Nanobody design against a DUF6514 family protein

The target was a DUF6514 family protein from Eubacteriales, possibly a single domain of it.

Target sequence: MIRYRAEKRTFQAENATPYESYCLSCERNGTLILQIADLSFSGPSVEQLAEQCNRLGLSPLHLRDVAEDFLAQGLSDGTPL

Starting nanobody, numbered sequentially rather than by an antibody scheme: QVQLQESGGGLVQAGGSLRLSCAASGSDFSRLIFGWYRQAPGKLRELVAAIDHQGHTPYADSVKGRFTISRDNAKNTVYLQMNSLKAEDTAVYYCNARPTLSLLREHYWGQGTQVTVSS

Co-folded model of the target and the binder:
Amino acid sequence: MIRYRAEKRTFQAENATPYESYCLSCERNGTLILQIADLSFSGPSVEQLAEQCNRLGLSPLHLRDVAEDFLAQGLSDGTPL
Amino acid sequence: QVQLQESGGGLVQAGGSLRLSCAASGSDFSRLIFGWYRQAPGKLRELVAAIDHQGHTPYADSVKGRFTISRDNAKNTVYLQMNSLKAEDTAVYYCNARPTLSLLREHYWGQGTQVTVSS
């Protein structure tokens, strides 16, 4: 069973203090198989995306396309999608 | 591939305000995550404020309520509005950008702009 979820992780630029950010994780039978790391600072936004992926039965082959659409929706000109 | 240029630093009295700008070029601005870091001599660069593609803005506790990060995708520019400045805000301020979805997840840095807060 393929499942998507939001996951908070710590990241760090070289010679800088760490920061937290959210990842979109794809699991098969409870095992992580793919992850889009450092996607957004908003847990709720990435959680909503994960739930959409689950609701649609998203194939892991399309995960990057979905992540690119998510990034493009945020600030394209303020127009709702 | 991404070039960042800061401006707006200078000398200011405690309690004063300053607005920093970071002009970005060389990549799709709307898909970059930006941060402002500051560095005092002998210390790591401290994350002060960040802003993602949707405008979510985490802040360091030491600046909450005083500093505001914003982005203007039409002008390819990120701002840091600094109000109620204190002596401890004295540092070199760096603009930082990183692409999402990149295998290398490279961080890009500006040259820095000095902010000096006098008592």

All structures and binding outcomes here were computed predictions, with no affinity measurements behind them.

The first candidate put tyrosine in place of Ala50, leucine in place of His53 and of Pro58, and asparagine in place of Arg98. Ala50 and Pro58 had touched the target's Phe41, His53 its Phe70 and Leu71, and Arg98 had formed a salt bridge with its Asp38. The candidate was predicted to bind more weakly than the starting design. Tyr50 and Leu58 reached the target's Tyr19, but Leu53 lost Phe70 and Asn98 offered Asp38 only a hydrogen bond. Those losses may have outweighed the added packing.

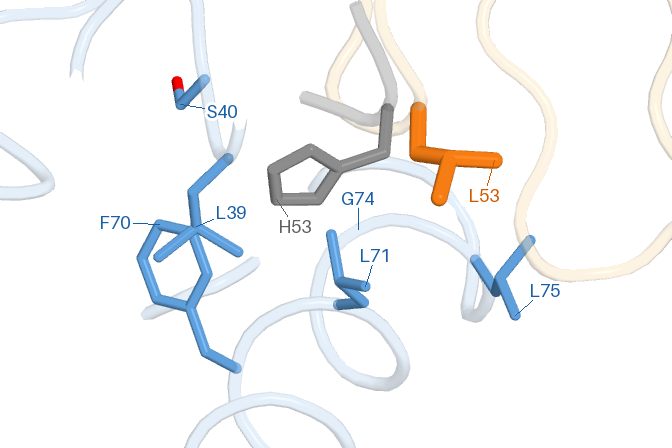
Leucine (orange) in place of His53 (gray), with target residues including Phe70 and Leu71 in blue. The close-ups each come from a single predicted structure, whose polar contacts are dashed; the text follows the consensus of the predictions, so the two can differ.

Next came asparagine in place of Ser30, aspartate in place of His53, leucine in place of Arg98 and isoleucine in place of Arg105. Ser30 had grazed the target's Leu71, and Arg105 had touched its Ala37, near the like charge of its Arg9. Predicted binding was far weaker, and no reliable complex emerged. Removing the salt bridge and placing a charge beside the target's Phe70 and Leu71 were both plausible causes.

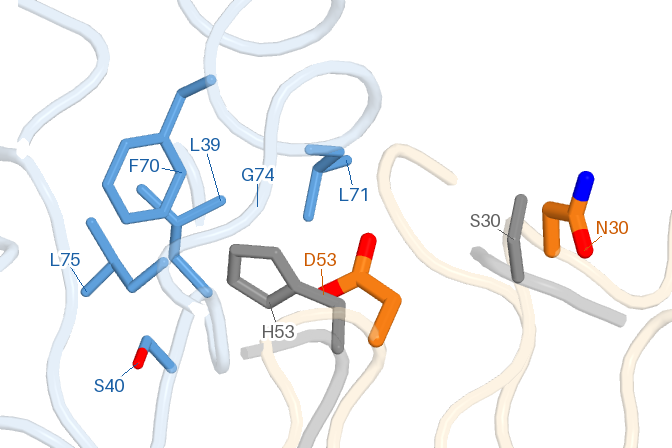
Aspartate in place of His53 and asparagine in place of Ser30, near the target's Phe70, Leu71 and Leu75.

Another candidate carried tyrosine in place of Ser30, glycine in place of His53, isoleucine in place of Leu101 and phenylalanine in place of His107. Leu101 had nestled among the target's Ile36, Ala67, Glu68 and Leu71, and His107 against its Ala13 and Tyr19. Together the edits were expected to hurt. Tyr30 and Phe107 gained contacts, but Gly53 left the target's Phe70 and Ile101 missed Ile36, suggesting a poorer hydrophobic fit.

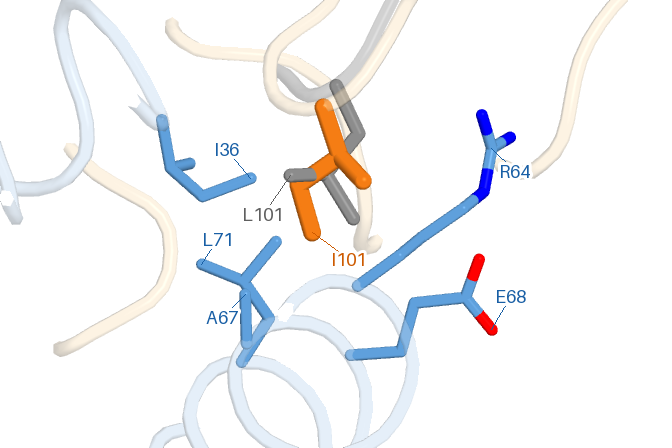
Isoleucine in place of Leu101, with the target's Ile36, Ala67 and Leu71.

Phenylalanine in place of Arg31 and of Pro58 came with glycine in place of Asp52 and threonine in place of His107. Arg31 had paired with the target's Glu68, and Asp52 had hydrogen-bonded to its Ser40 and the backbone of Phe41. This candidate was predicted to bind much more weakly. Its placement on the target was uncertain, so lost polar contacts were only a possible explanation.

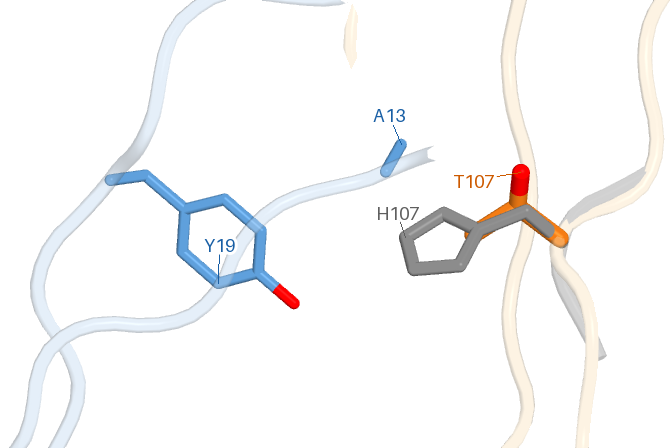
Threonine in place of His107, overlaid on the earlier pose beside the target's Ala13 and Tyr19.

The following candidate had leucine in place of Ile33, which had touched the target's Phe41, plus glutamine in place of His53, tyrosine in place of Leu101 and asparagine in place of Arg105. It was predicted to bind more weakly. Leu33 kept its contact, but Gln53 lost the target's Phe70, and Tyr101 traded packing against Ala67 and Leu71 for hydrogen bonds to Ala37 and Glu68. That polar exchange may have suited the hydrophobic patch poorly.

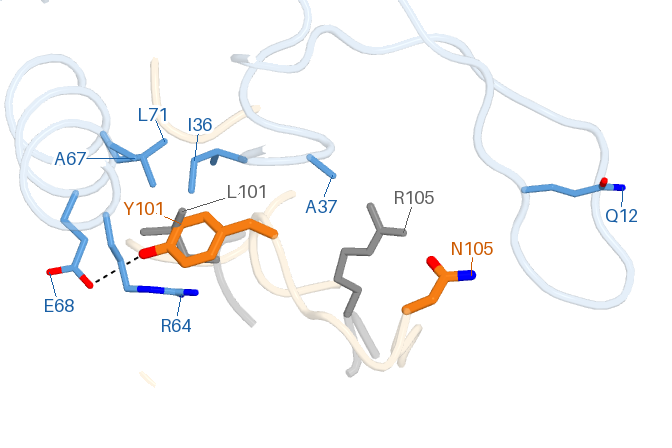
Tyrosine in place of Leu101 and asparagine in place of Arg105, with the target's Gln12, Ile36 and Glu68.

Aspartate in place of Ile51 was paired with isoleucine in place of Gln54. Ile51 had only brushed the target's Phe41, while Gln54 had hydrogen-bonded to its Ser45 and leaned on Phe70. The pair was expected to hurt badly. Ile54 touched Phe70 and Gly74 but could not make the hydrogen bond, and Asp51 found no lasting partner. Position 51 usually faces a nanobody's core, so a charge there may have disturbed CDR2.

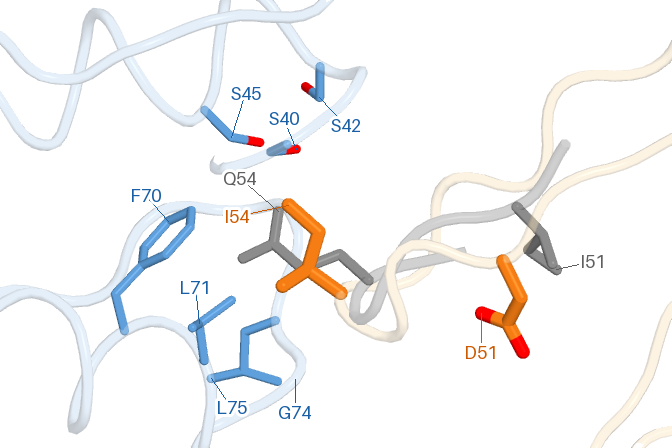
Isoleucine in place of Gln54 and aspartate in place of Ile51, with the target's Ser45 and Phe70.

Isoleucine in place of Asp52, the partner of the target's Ser40 and Phe41, was then tried alone. Predicted binding fell sharply, leaving no dependable pose. Isoleucine's side chain cannot accept hydrogen bonds, nor could the earlier glycine, so the aspartate probably anchored this target loop.

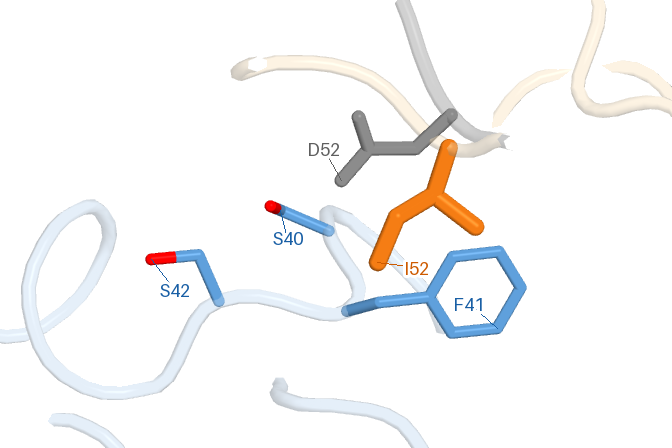
Isoleucine in place of Asp52, overlaid on the earlier pose beside the target's Ser40, Phe41 and Ser42.

Leucine in place of Ser30 altered a residue in faint contact with the target's Leu71. Predicted binding was about the same, and the starting nanobody remained the best design so far. Leu30 reached the target's Leu75, apparently too peripheral a contact to matter.

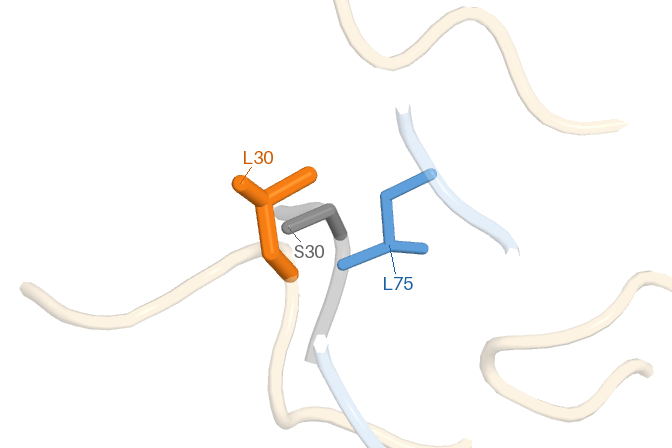
Leucine in place of Ser30, with the target's Leu75.

Proline in place of Thr100 changed a CDR3 residue resting on the target's Leu71. This candidate was predicted to bind more tightly and became the best design so far. Pro100 touched the same residue, so contacts did not explain the gain. Proline restricts the backbone and may have steadied the loop beside the nanobody's Leu101.

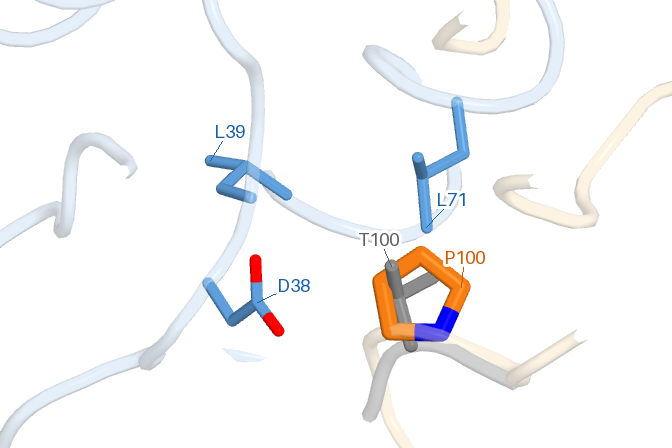
Proline in place of Thr100, with the target's Asp38, Leu39 and Leu71.

On that design went asparagine in place of His56 and isoleucine in place of Pro58, residues that had touched the target's Ser42 and Phe41 respectively. The pair left predicted binding essentially unchanged and was not kept. Both new side chains retained the old partners, which probably explained the similarity.

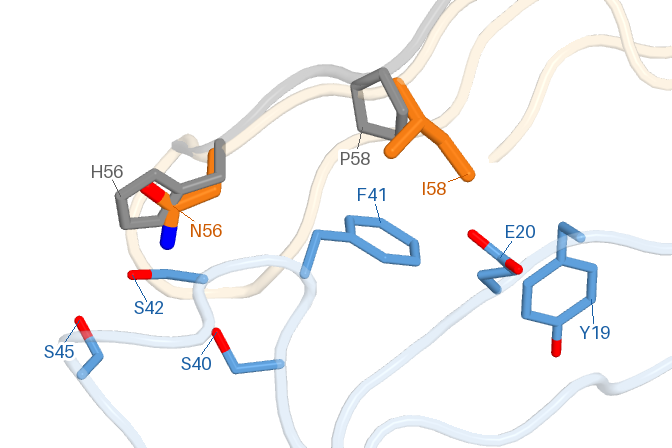
Asparagine in place of His56 and isoleucine in place of Pro58, with the target's Phe41 and Ser42.

Isoleucine in place of Pro58 returned, now with tyrosine in place of His107, the neighbor of the target's Ala13 and Tyr19. The combination was expected to help, and both edits entered the best design so far. Tyr107 added packing against the target's Gln12 and a hydrogen bond to Tyr19, which Ile58 also reached. The nanobody's Arg105 gained a salt bridge to the target's Asp38. Tyrosine seemed the likelier contributor, given the neutral result with Ile58 earlier, though neither edit was added alone.

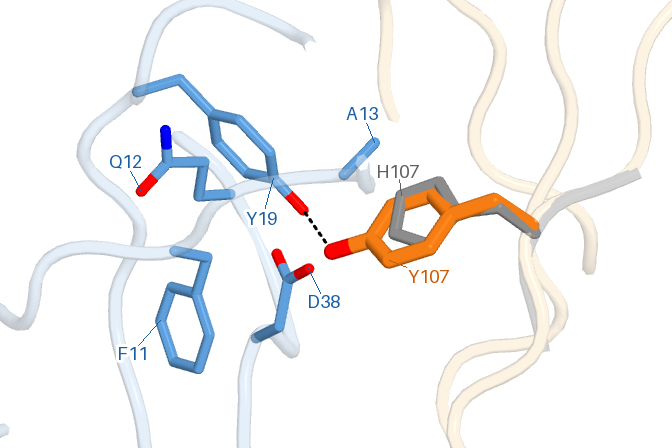
Tyrosine in place of His107, with the target's Gln12, Ala13 and Tyr19.

Threonine in place of Asp28 changed a CDR1 residue with no persistent target contact. It made no real difference to predicted binding and was dropped. Thr28 likewise stayed clear of the interface.

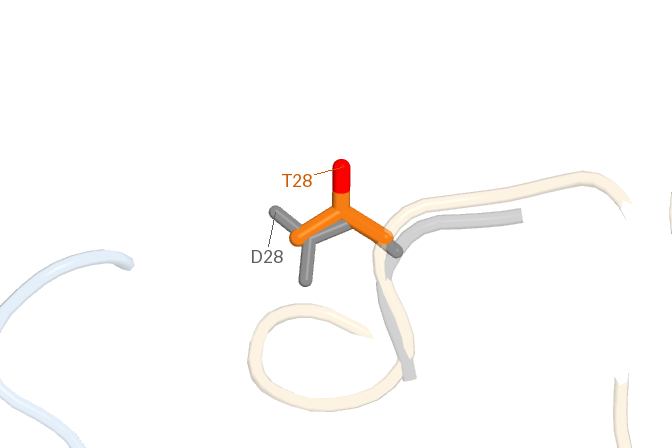
Threonine in place of Asp28, with no target residue near enough to draw.

Lysine in place of Pro100, beside the target's Leu71, came with methionine in place of Tyr107, beside its Gln12, Ala13 and Tyr19. The candidate was predicted to bind far more weakly. Lys100 still touched Leu71, but Met107 kept only Ala13, and the nanobody's Leu101 lost the target's Ile36. A looser loop and the missing aromatic ring could both have contributed.

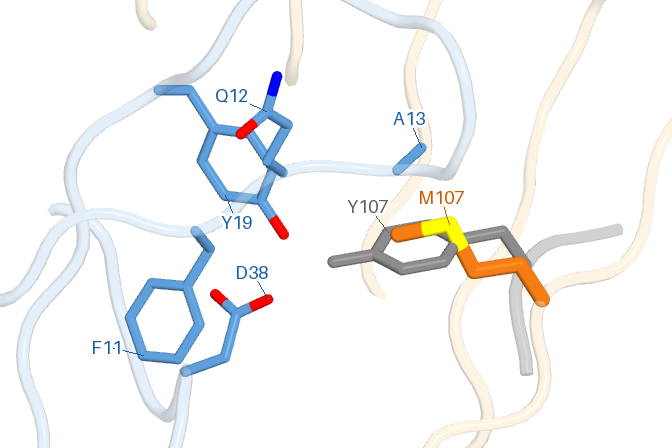
Methionine in place of Tyr107, with the target's Gln12, Ala13 and Tyr19.

Valine in place of Tyr107 changed that same partner of the target's Tyr19 on its own. A large drop in binding was predicted. Val107 held no lasting contact, and the nanobody's Arg98 lost its hydrogen bond to the backbone of the target's Asp38. The site apparently needed tyrosine's reach, and perhaps its hydroxyl.

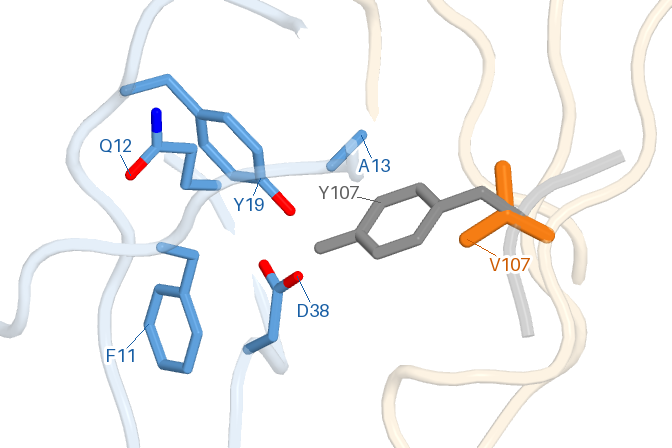
Valine in place of Tyr107, with the target's Ala13, Tyr19 and Asp38.

A further candidate combined phenylalanine in place of His53 and of Leu103, glycine in place of Arg98 and arginine in place of Pro100. His53 had by now hydrogen-bonded to the backbone of the target's Phe70, Arg98 and Pro100 still met its Asp38 and Leu71, and Leu103 had skimmed its Arg64. These edits were expected to hurt greatly. Both phenylalanines packed against the target, but Phe53 lacked histidine's hydrogen bonds, and Gly98 and Arg100 lost contact. The missing salt bridge was one likely cost among several.

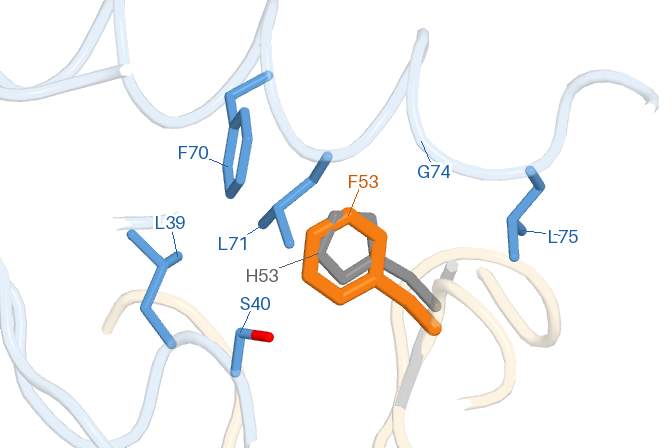
Phenylalanine in place of His53, with the target's Phe70, Leu71 and Gly74.

Then came leucine in place of Gly55, phenylalanine in place of Leu101, lysine in place of Arg105 and asparagine in place of Tyr107. Gly55 had lain lightly against the target's Leu75 and Leu81, Leu101 in the patch around its Ile36, Arg105 against Phe11 and Asp38, and Tyr107 against Tyr19. Predicted binding was much weaker. Phe101 touched more of the target, including Leu39, but Leu55 and Lys105 had no steady partners and Asn107 scarcely reached Ala13. Given the valine result, losing Tyr107 could have explained much of the drop.

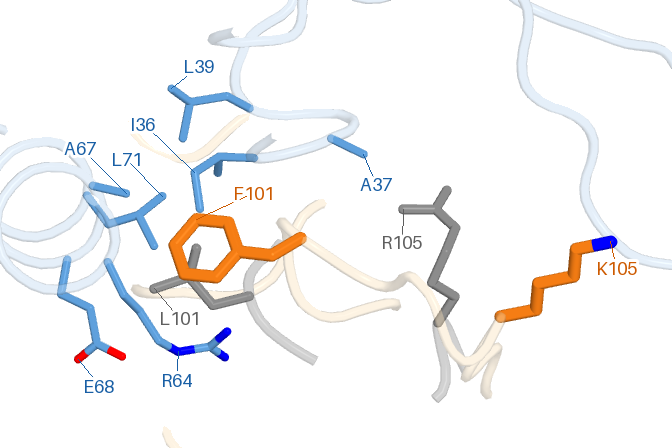
Phenylalanine in place of Leu101 and lysine in place of Arg105, with the target's Ile36, Leu39 and Leu71.

Threonine in place of Ile33 and asparagine in place of His56 were combined with glycine in place of Ser102 and proline in place of Leu104. Ile33 had touched the target's Phe41 and His56 its Ser42, while the other two had no stable contacts. This candidate was predicted to bind more tightly, and all four edits were kept. Thr33 stayed on Phe41, Asn56 added a hydrogen bond to the target's Ser40, and Pro100 reached its Leu39, although Arg105 lost its contacts. Gly102 and Pro104 remained off the target but may have reshaped CDR3. No single edit could be credited, particularly as Asn56 had earlier been part of a neutral pair.

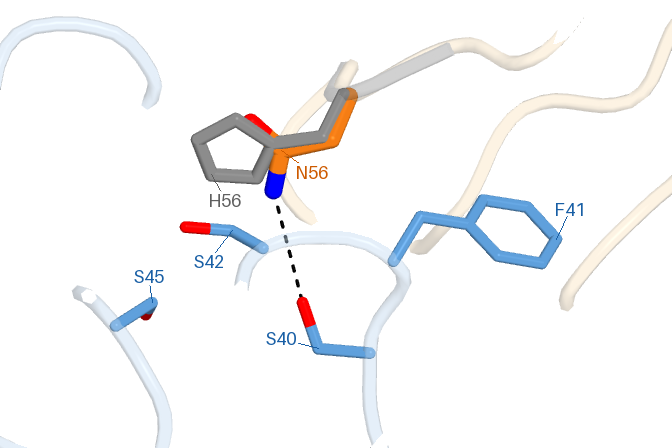
Asparagine in place of His56, with the target's Ser40, Phe41 and Ser42.

That candidate was the best overall, with a confidently modelled interface and far tighter predicted binding than the start. It carried Thr33, Asn56, Ile58, Pro100, Gly102, Pro104 and Tyr107.

Final sequence: QVQLQESGGGLVQAGGSLRLSCAASGSDFSRLTFGWYRQAPGKLRELVAAIDHQGNTIYADSVKGRFTISRDNAKNTVYLQMNSLKAEDTAVYYCNARPPLGLPREYYWGQGTQVTVSS

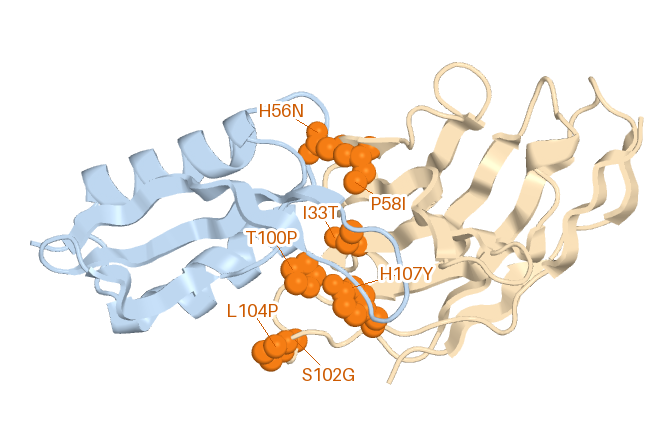
The final complex, with the target pale blue, the nanobody pale orange and side chains differing from the start as orange spheres.

The predictions favored a nanobody with hydrogen-bonding side chains in CDR2: Asp52 and Asn56 at the target's Ser40 loop, His53 at its Phe70 and Gln54 at its Ser45. Thr33, Ala50 and Ile58 packed around the target's Phe41, while framework residues Arg45 and Leu47 held its Asn15 to Thr17 stretch through backbone hydrogen bonds. In CDR3 they favored positively charged Arg98 against the target's Asp38, rigid Pro100 and hydrophobic Leu101 against its Leu71 patch, and the large, hydrogen-bonding Tyr107 against its Tyr19.

The clearest things to avoid were a hydrophobic replacement for Asp52 and a small side chain at 107, each seen in a single edit. Replacing His53, Arg98 or Leu101, or putting a charge at 51, also accompanied weaker predicted binding, but always alongside other edits. The single edits at 28 and 30 offered nothing.